The target is a stress-response A/B barrel domain-containing protein from Streptomyces.

Target sequence: MIRHTVLFRFRPEVDWSDARARAAEAATAGHPDHIEEILGWEFGRNMTERPVAYDFALIGTFADRGAVDRYLVHPDHVRGVELWKEIATWVVADFAVA

Starting antibody Fv, numbered sequentially along each chain: VH: QVQLQESGPGLVKPSQTLSLTCTVSGYSITDVARWNWIRQHPGKGLEWIGYIFFSGYTNYNPSLKSRVTISRDTSKNQFSLKLSSVTAADTAVYYCARREGLLDYWGQGTLVTVSS VL: DVVMTQSPLSLPVTLGQPASISCRSSQSLELYDGYLDLEWFQQRPGQSPRLLIYGASYRLSGVPDRFSGSGSGTDFTLKISRVEAEDVGVYYCYQNLESPYTFGQGTKLEIK

Structure prediction before any mutation:
């Protein structure tokens, strides 16, 4: 199985009071309802105030690399990316688990 | 089921303000989407003008930003383009289009000619 | 601004023959996760643009499988395996990576 890990950092002037940020969060939360490849889905807002901290974290579980690839191009995921890229940048780590 | 239709004057005099309205049916403009204006110059390609987001946030092409305003009237399910101080270079077919992840719903387009 | 350059600008094709359209961007269109933020549009005579391909290579639902997209980084290609009469029109590549979002100049496909 593969753990798909994403950390989002808001652009300047963006915080959780921004309606765009709430729409992006809602789109991410809804992906399991539309994307069958998702076997596990955990996410949340950052709760600490450290200089290195990002603003939002997502952890998805997938069967294999092919499942991750199909998820990335799924129309529902493309819609979510569209919302996030207006307000944030992000980093990704995908790693294998048993 | 989603339909977009541009409306407004087809002829505008130089230095005046170009004003167009997009009427949306089959989808609420307050639902999550970008509401775009895109234009096509005669004999040239397509140029993205800007959008208004469902929340009211706007994003404009920097080349037009000083002259452009995109607004909405949620009670009429409409969004609008105003382009001030027009010249002949602003003659184009103007499209409205919805982007909800993908830019796949477009209006029919309306020709606006800037001429004395 | 990201500049999108298409070639050829005019493409006469015999019915049933393949067609190939090239698009080059002035910078990479790759997002951090490898997604290519490149789209292809078709504009038939007298009609609005129609989305064909997103993510450089993924066909929108309802688009015939004779259309295919490929590419990486800054170089992208749209192919039509066998041109049909309904394929006449202008084809545009479009980057959605960063504002201002930009189109290529267009490639006019005609039946000769």
């Amino acid at each position: 199985m593969i753990r798909h890990t994403v950390l989002f950092r808001f652009r300047p002037e963006v915080d959780w009071s921004d309606a765009r940020a709430r729409a992006a969060e809602a789109a991410t939360a809804g992906h399991p309802d539309h994307i069958e490849e998702i076997l596990g889905w955990e996410f949340g807002r950052n709760m600490t105030e450290r200089p290195v901290a990002y603003d939002f974290a997502l952890i998805g579980t997938f069967a294999d690399r092919g499942a991750v690839d199909r998820y990335l191009v799924h129309p529902d995921h493309v819609r979510g990316v569209e919302l996030w890229k207006e307000i944030a940048t992000w980093v990704v780590a995908d790693f294998a688990v048993a | 089921q989603v339909q977009l239709q541009e409306s407004g004057p087809g002829l505008v005099k130089p230095s005046q303000t170009l004003s167009l309205t997009c009427t949306v049916s089959g989808y609420s403009i307050t639902d999550v989407a970008r509401w775009n204006w895109i234009r096509q110059h005669p004999g040239k390609g397509l140029e993205w003008i800007g959008y208004i987001f469902f929340s009211g946030y706007t994003n404009y092409n920097p080349s037009l930003k000083s002259r452009v305003t995109i607004s909405r009237d949620t009670s009429k399910n409409q969004f609008s383009l105003k382009l001030s101080s027009v010249t002949a270079a602003d003659t184009a077919v103007y499209y409205c289009a919805r982007r909800e992840g993908l830019l796949d719903y477009w209006g029919q387009g309306t020709l606006v000619t800037v001429s004395s | 601004d990201v500049v999108m350059t298409q070639s050829p600008l005019s493409l006469p094709v015999t019915l049933g023959q393949p067609a190939s359209i090239s698009c080059r961007s002035s910078q990479s269109l790759e997002l951090y996760d490898g997604y290519l933020d490149l789209e292809w549009f078709q504009q038939r005579p007298g009609q609005s643009p129609r989305l064909l391909i997103y993510g450089a290579s993924y066909r929108l639902s309802g688009v015939p499988d004779r259309f295919s997209g490929s590419g990486s980084g800054t170089d992208f290609t749209l192919k039509i395996s066998r041109v049909e009469a309904e394929d006449v029109g202008v084809y545009y590549c479009y980057q959605n990576l960063e504002s201002p979002y930009t189109f290529g100049q267009g490639t006019k496909l005609e039946i000769k």

All structures here are modeled, so every effect on binding is a prediction rather than a measurement.

The first step, heavy Ser55Asp in CDR-H2, outperforms the starting design in silico by a large margin. The serine only grazes target Ala19 and Arg20, whereas the aspartate packs against Ala19. Elsewhere, heavy Val32 gains contact with target Ala23, and light Asp37 no longer sits close to the like charge of target Glu82. A better fit against the helix may contribute, but the contacts do not fully explain the gain, since the new carboxylate lies near the equally negative target Asp18. This design becomes the running best.

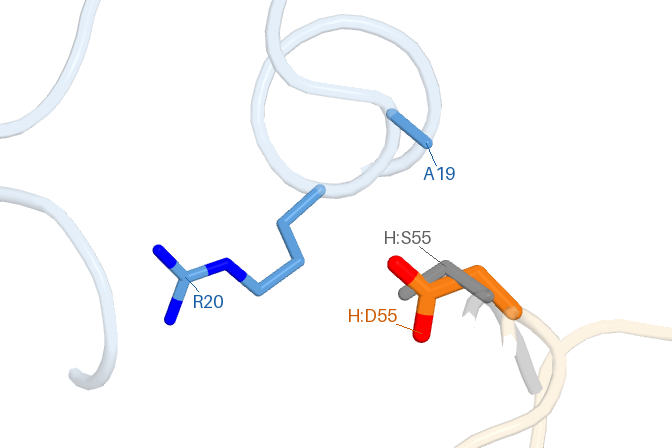
Heavy Ser55Asp beside target Ala19 and Arg20, with the old side chain in gray, the new one in orange and target residues in blue. Here and below, any dashes link polar atoms that lie close in one sampled model; the text goes by what most predictions agree on, which may be fewer bonds.

Heavy Tyr57Ile combined with heavy Gly101Ser leaves computed binding about level. In CDR-H2, the isoleucine keeps little of the tyrosine's packing on target Arg20. In CDR-H3, the serine rests on target Val78 and Arg79, which the glycine only brushes. The packing gained in the first step is lost, and light Asp37 again approaches Glu82. Gains and losses may offset each other, and neither replacement is kept.

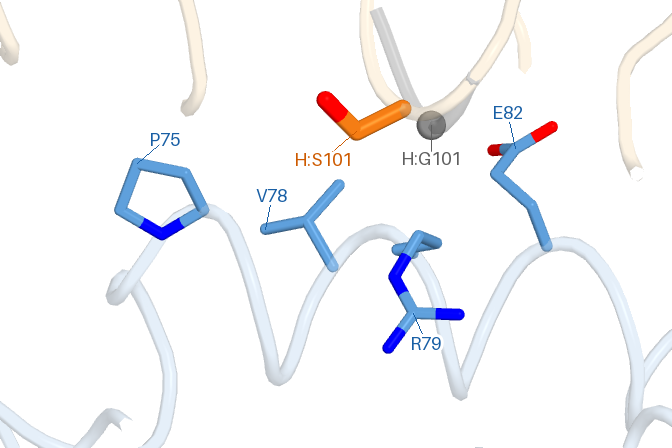
Heavy Gly101Ser with target Pro75, Val78, Arg79 and Glu82.

With heavy Val32Tyr and heavy Tyr57Gly, the design is predicted to bind worse than the running best. Val32 in CDR-H1 packs on target Ala23 and Leu83, while the larger tyrosine reaches Ala23 and Ala26 but gives up Leu83. Glycine at 57 has no side chain to lay against target Arg20 and makes no lasting contact. Either loss of packing could be responsible, and both replacements are dropped.

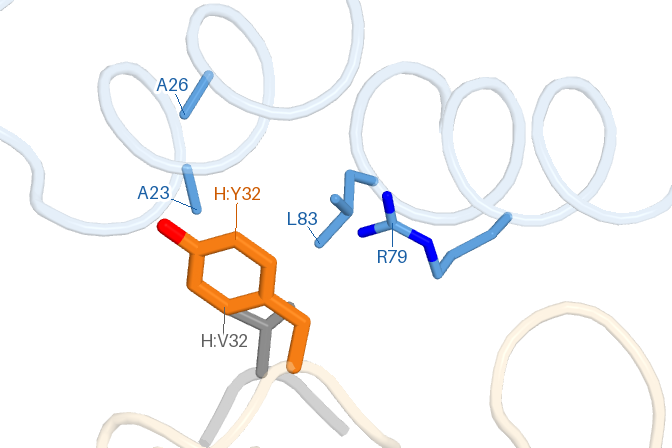
Heavy Val32Tyr with target Ala23, Ala26, Arg79 and Leu83.

Computed binding also goes down with light Tyr35Ile and light Leu97Asp. The isoleucine in CDR-L1 trades the ring's contact with target Val78 for Leu72 and Val73, while position 97 in CDR-L3 remains at the fringe of target Lys85 and forms no salt bridge. Light Asp33 gains a hydrogen bond to target Trp90, but light Tyr54 loses Val78 and heavy Tyr51 loses its hydrogen bond to target Glu86. Poorer coverage of Val78 is a possible cause, though neither replacement is isolated. The running best stands.

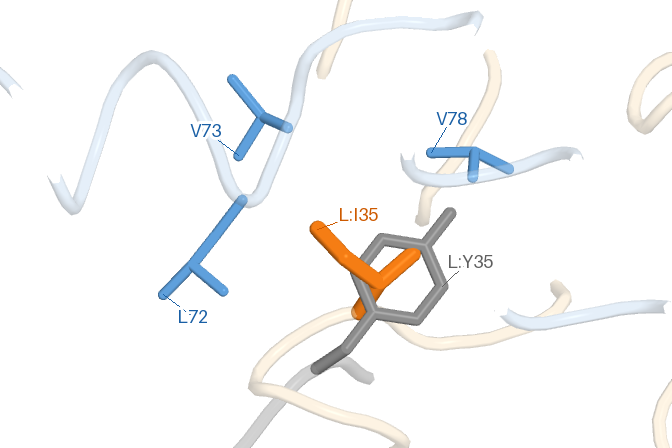
Light Tyr35Ile with target Leu72, Val73 and Val78.

Heavy Tyr57Arg, made alone, is expected to enhance affinity. Like the tyrosine, the arginine packs on target Arg20, and it adds a salt bridge to Asp18 in the adjoining loop. That pairing, which neither isoleucine nor glycine can offer, appears to outweigh the nearby positive charge of Arg20, and it may also ease the repulsion between Asp18 and heavy Asp55. The gain comes even though Asp55 loses its packing on Ala19 and heavy Tyr51 its bond to Glu86. Arg57 joins Asp55 in the running best.

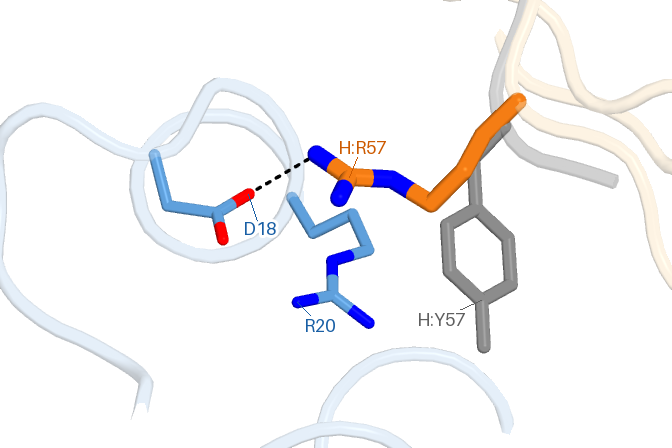
Heavy Tyr57Arg with target Asp18 and Arg20.

The pair heavy Arg34Lys and light Asn96Gln has little predicted effect on binding. Lysine preserves the arginine's salt bridges to target Glu82 and Glu86 and avoids its proximity to the positive target Lys85. Glutamine in CDR-L3 retains the backbone hydrogen bond to Lys85 but not the asparagine's bond to Glu82, and the backbone of heavy Gly101 also lets go of Glu82. These conservative replacements seem tolerated together, but they are not carried forward.

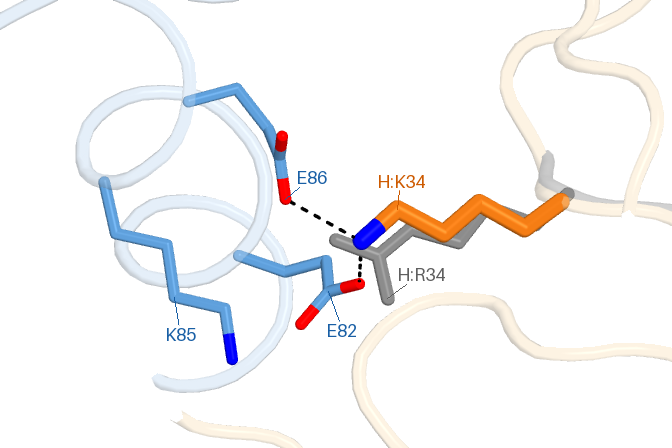
Heavy Arg34Lys with target Glu82, Lys85 and Glu86.

Light Tyr35Phe performs about the same as the running best in silico. Both rings pack on target Val78, which suggests that the hydroxyl contributes little and that the ring supplies the useful contact. This fits the earlier isoleucine variant, which moves off Val78. Tyr35 stays.

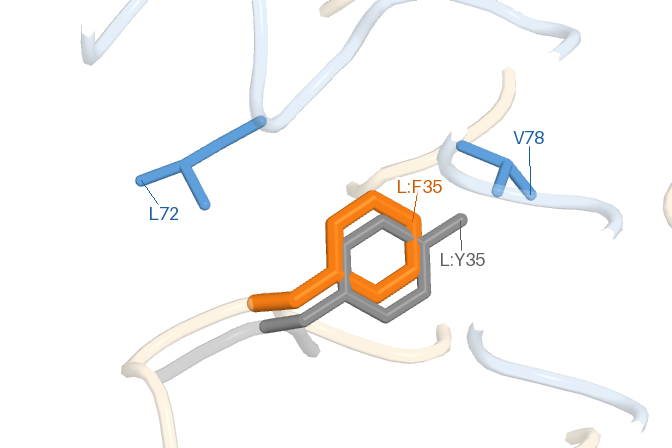
Light Tyr35Phe with target Leu72 and Val78.

Heavy Gly101Lys is predicted to bind far worse. In the running best, the glycine lies close enough to the target helix for its backbone to hydrogen-bond with Glu82. With lysine, the model cannot place the antibody reliably, so no new contacts can be described. Since the small serine is tolerated in an earlier pair, the likely problem is a lack of room for a long charged side chain, even with a glutamate nearby. Gly101 is retained.

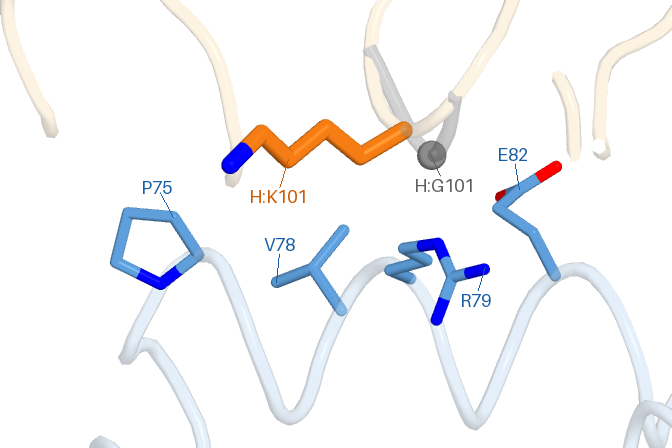
Heavy Gly101Lys with target Pro75, Val78, Arg79 and Glu82.

Computed binding is essentially unchanged by heavy Arg34Gln. The neutral amide replaces the salt bridges to target Glu82 and Glu86 with a hydrogen bond to Glu82, and it removes a positive charge from beside target Lys85. Together with the lysine variant, this suggests that position 34 can be served by a flexible hydrogen-bond donor, charged or not. The running best keeps Arg34.

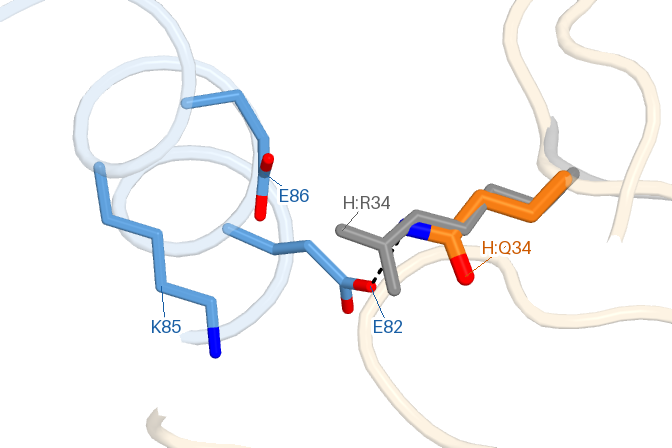
Heavy Arg34Gln with target Glu82, Lys85 and Glu86.

Heavy Phe54Tyr underperforms the running best in silico by a wide margin. The phenylalanine in CDR-H2 packs on target Ala19 and Ala23, whose small side chains leave a shallow nonpolar patch on the helix. Tyrosine keeps Ala23 but exchanges the packing on Ala19 for a hydrogen bond to its backbone. The hydroxyl may displace the ring or be costly to strip of water, although so modest a change in contacts does not account for the size of the drop. Phe54 remains.

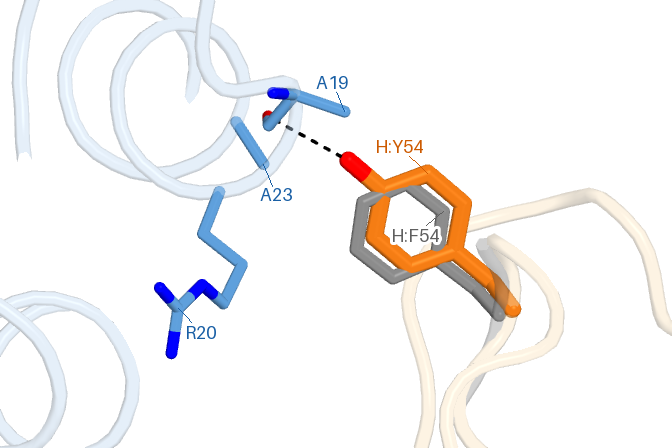
Heavy Phe54Tyr with target Ala19, Arg20 and Ala23.

Light Asn96Gly together with light Leu97Arg is expected to reduce affinity. Glycine keeps the backbone bond to target Lys85 but loses the bond to Glu82, and the arginine makes only glancing contact with Lys85. In CDR-H3, heavy Glu100 loses its salt bridge to target Arg79 and heavy Gly101 its bond to Glu82. The glutamine variant also gives up the bonds from positions 96 and 101 to Glu82 without a penalty, so the lost salt bridge, a looser loop or the added charge are likelier causes. The pair is discarded.

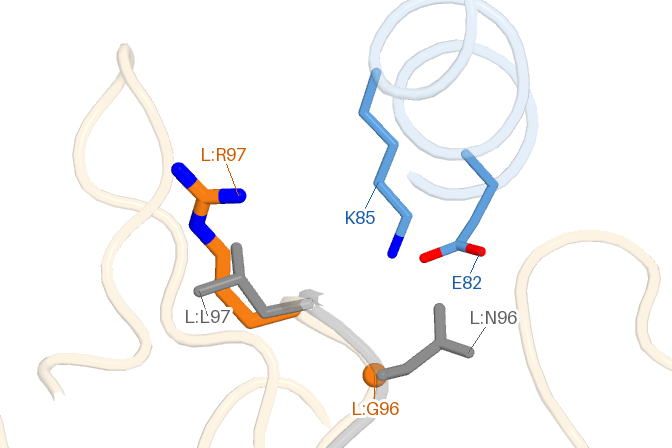
Light Asn96Gly and Leu97Arg with target Glu82 and Lys85.

Light Leu97Phe is predicted to bind about as well as the running best. Like leucine, aspartate and arginine, phenylalanine hardly reaches target Lys85, so this position appears to offer little direct contact. Leu97 is left in place.

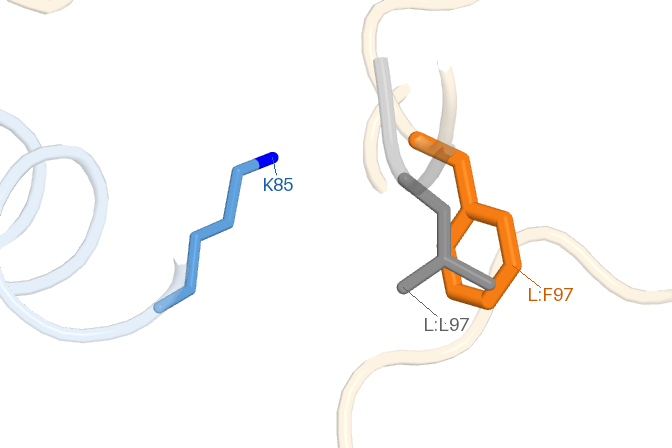
Light Leu97Phe with target Lys85.

Computed binding goes down when heavy Arg99Lys is paired with light Tyr54Phe. The lysine in CDR-H3 still packs on target Glu82 but does not reproduce the arginine's salt bridge. At light 54, a framework position, removing the hydroxyl eliminates a hydrogen bond to the backbone of target Val73, and the ring shifts from Val78 to Val73. Heavy Phe54 also loses Ala19, and heavy Gly101 its bond to Glu82. Each replacement sacrifices a polar contact, so their shares cannot be separated. Neither is adopted.

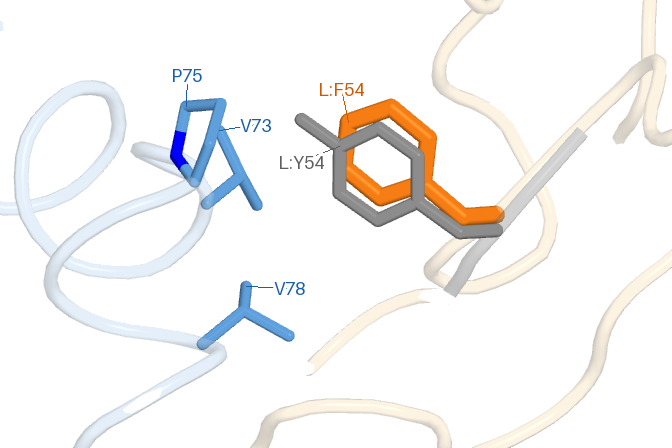
Light Tyr54Phe with target Val73, Pro75 and Val78.

Heavy Glu100Asp with light Leu31Tyr is predicted to bind better. The shorter aspartate maintains both the packing and the salt bridge with target Arg79. In CDR-L1, the tyrosine keeps the leucine's contact with target Lys85 and extends to Trp90. Nearby, light Tyr32 gains a hydrogen bond to the Trp90 backbone and light Asp33 packs on that residue, while light Tyr54 adds target Pro75. Fuller engagement of the strand at Trp90 is a plausible explanation, although neither replacement is tested alone. Both enter the running best.

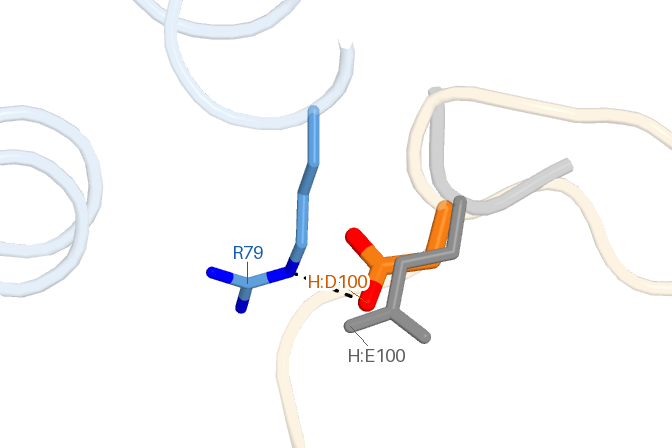
Heavy Glu100Asp with target Arg79.

Heavy Arg34Tyr with light Tyr32Pro underperforms this new running best in silico. Tyrosine at heavy 34 packs on target Glu82 without the salt bridges. The proline loses the contacts of light Tyr32 with target Thr89 and Trp90, including the backbone hydrogen bond, and light Tyr31 and Asp33 also leave Trp90. Because glutamine at heavy 34 forgoes the salt bridges at no clear cost, the retreat of CDR-L1 from the strand is the stronger suspect, though a poorly fitting ring at 34 cannot be excluded. Both replacements are rejected.

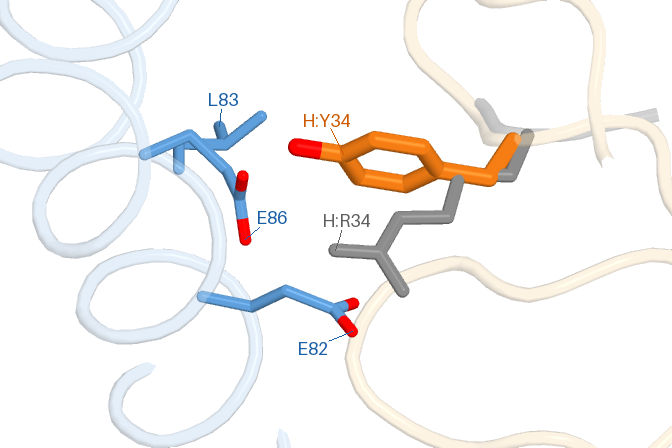
Heavy Arg34Tyr with target Glu82, Leu83 and Glu86.

The best design overall carries heavy Ser55Asp, Tyr57Arg and Glu100Asp with light Leu31Tyr. It is predicted to bind far better than the starting design, and its interface is modeled with confidence.

Final sequences: VH: QVQLQESGPGLVKPSQTLSLTCTVSGYSITDVARWNWIRQHPGKGLEWIGYIFFDGRTNYNPSLKSRVTISRDTSKNQFSLKLSSVTAADTAVYYCARRDGLLDYWGQGTLVTVSS VL: DVVMTQSPLSLPVTLGQPASISCRSSQSLEYYDGYLDLEWFQQRPGQSPRLLIYGASYRLSGVPDRFSGSGSGTDFTLKISRVEAEDVGVYYCYQNLESPYTFGQGTKLEIK

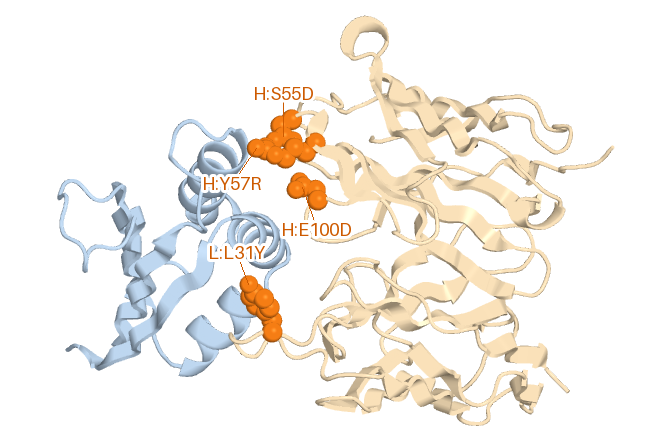
The final complex, with the target in pale blue, the antibody in pale orange and the side chains that differ from the start as orange spheres.

Against the target surface formed by Ala19, Arg20, Ala23 and Leu83, the predictions favor nonpolar packing from heavy Val32, Phe53 and Phe54, with aspartate at heavy 55 and an arginine at heavy 57 that reaches target Asp18. Along the helix bearing Arg79, Glu82, Lys85 and Glu86, they favor complementary polar groups: an acid at heavy 100, arginine at heavy 99, aspartate at light 37 and a flexible hydrogen-bond donor at heavy 34. A small residue at heavy 101 appears to allow a close approach. On the light chain, the favored designs place rings at 35, 54 and 58 over target Val73, Pro75 and Val78, and tyrosines at 31 and 32 against Trp90, while position 97 adds little.

The clearest things to avoid are lysine at heavy 101 and an added hydroxyl on heavy Phe54. With less certainty, because the evidence comes from paired replacements, the predictions also disfavor giving up the packing on target Leu83, Val78 or Trp90, the backbone hydrogen bond to Val73, or the CDR-H3 salt bridges to Arg79 and Glu82.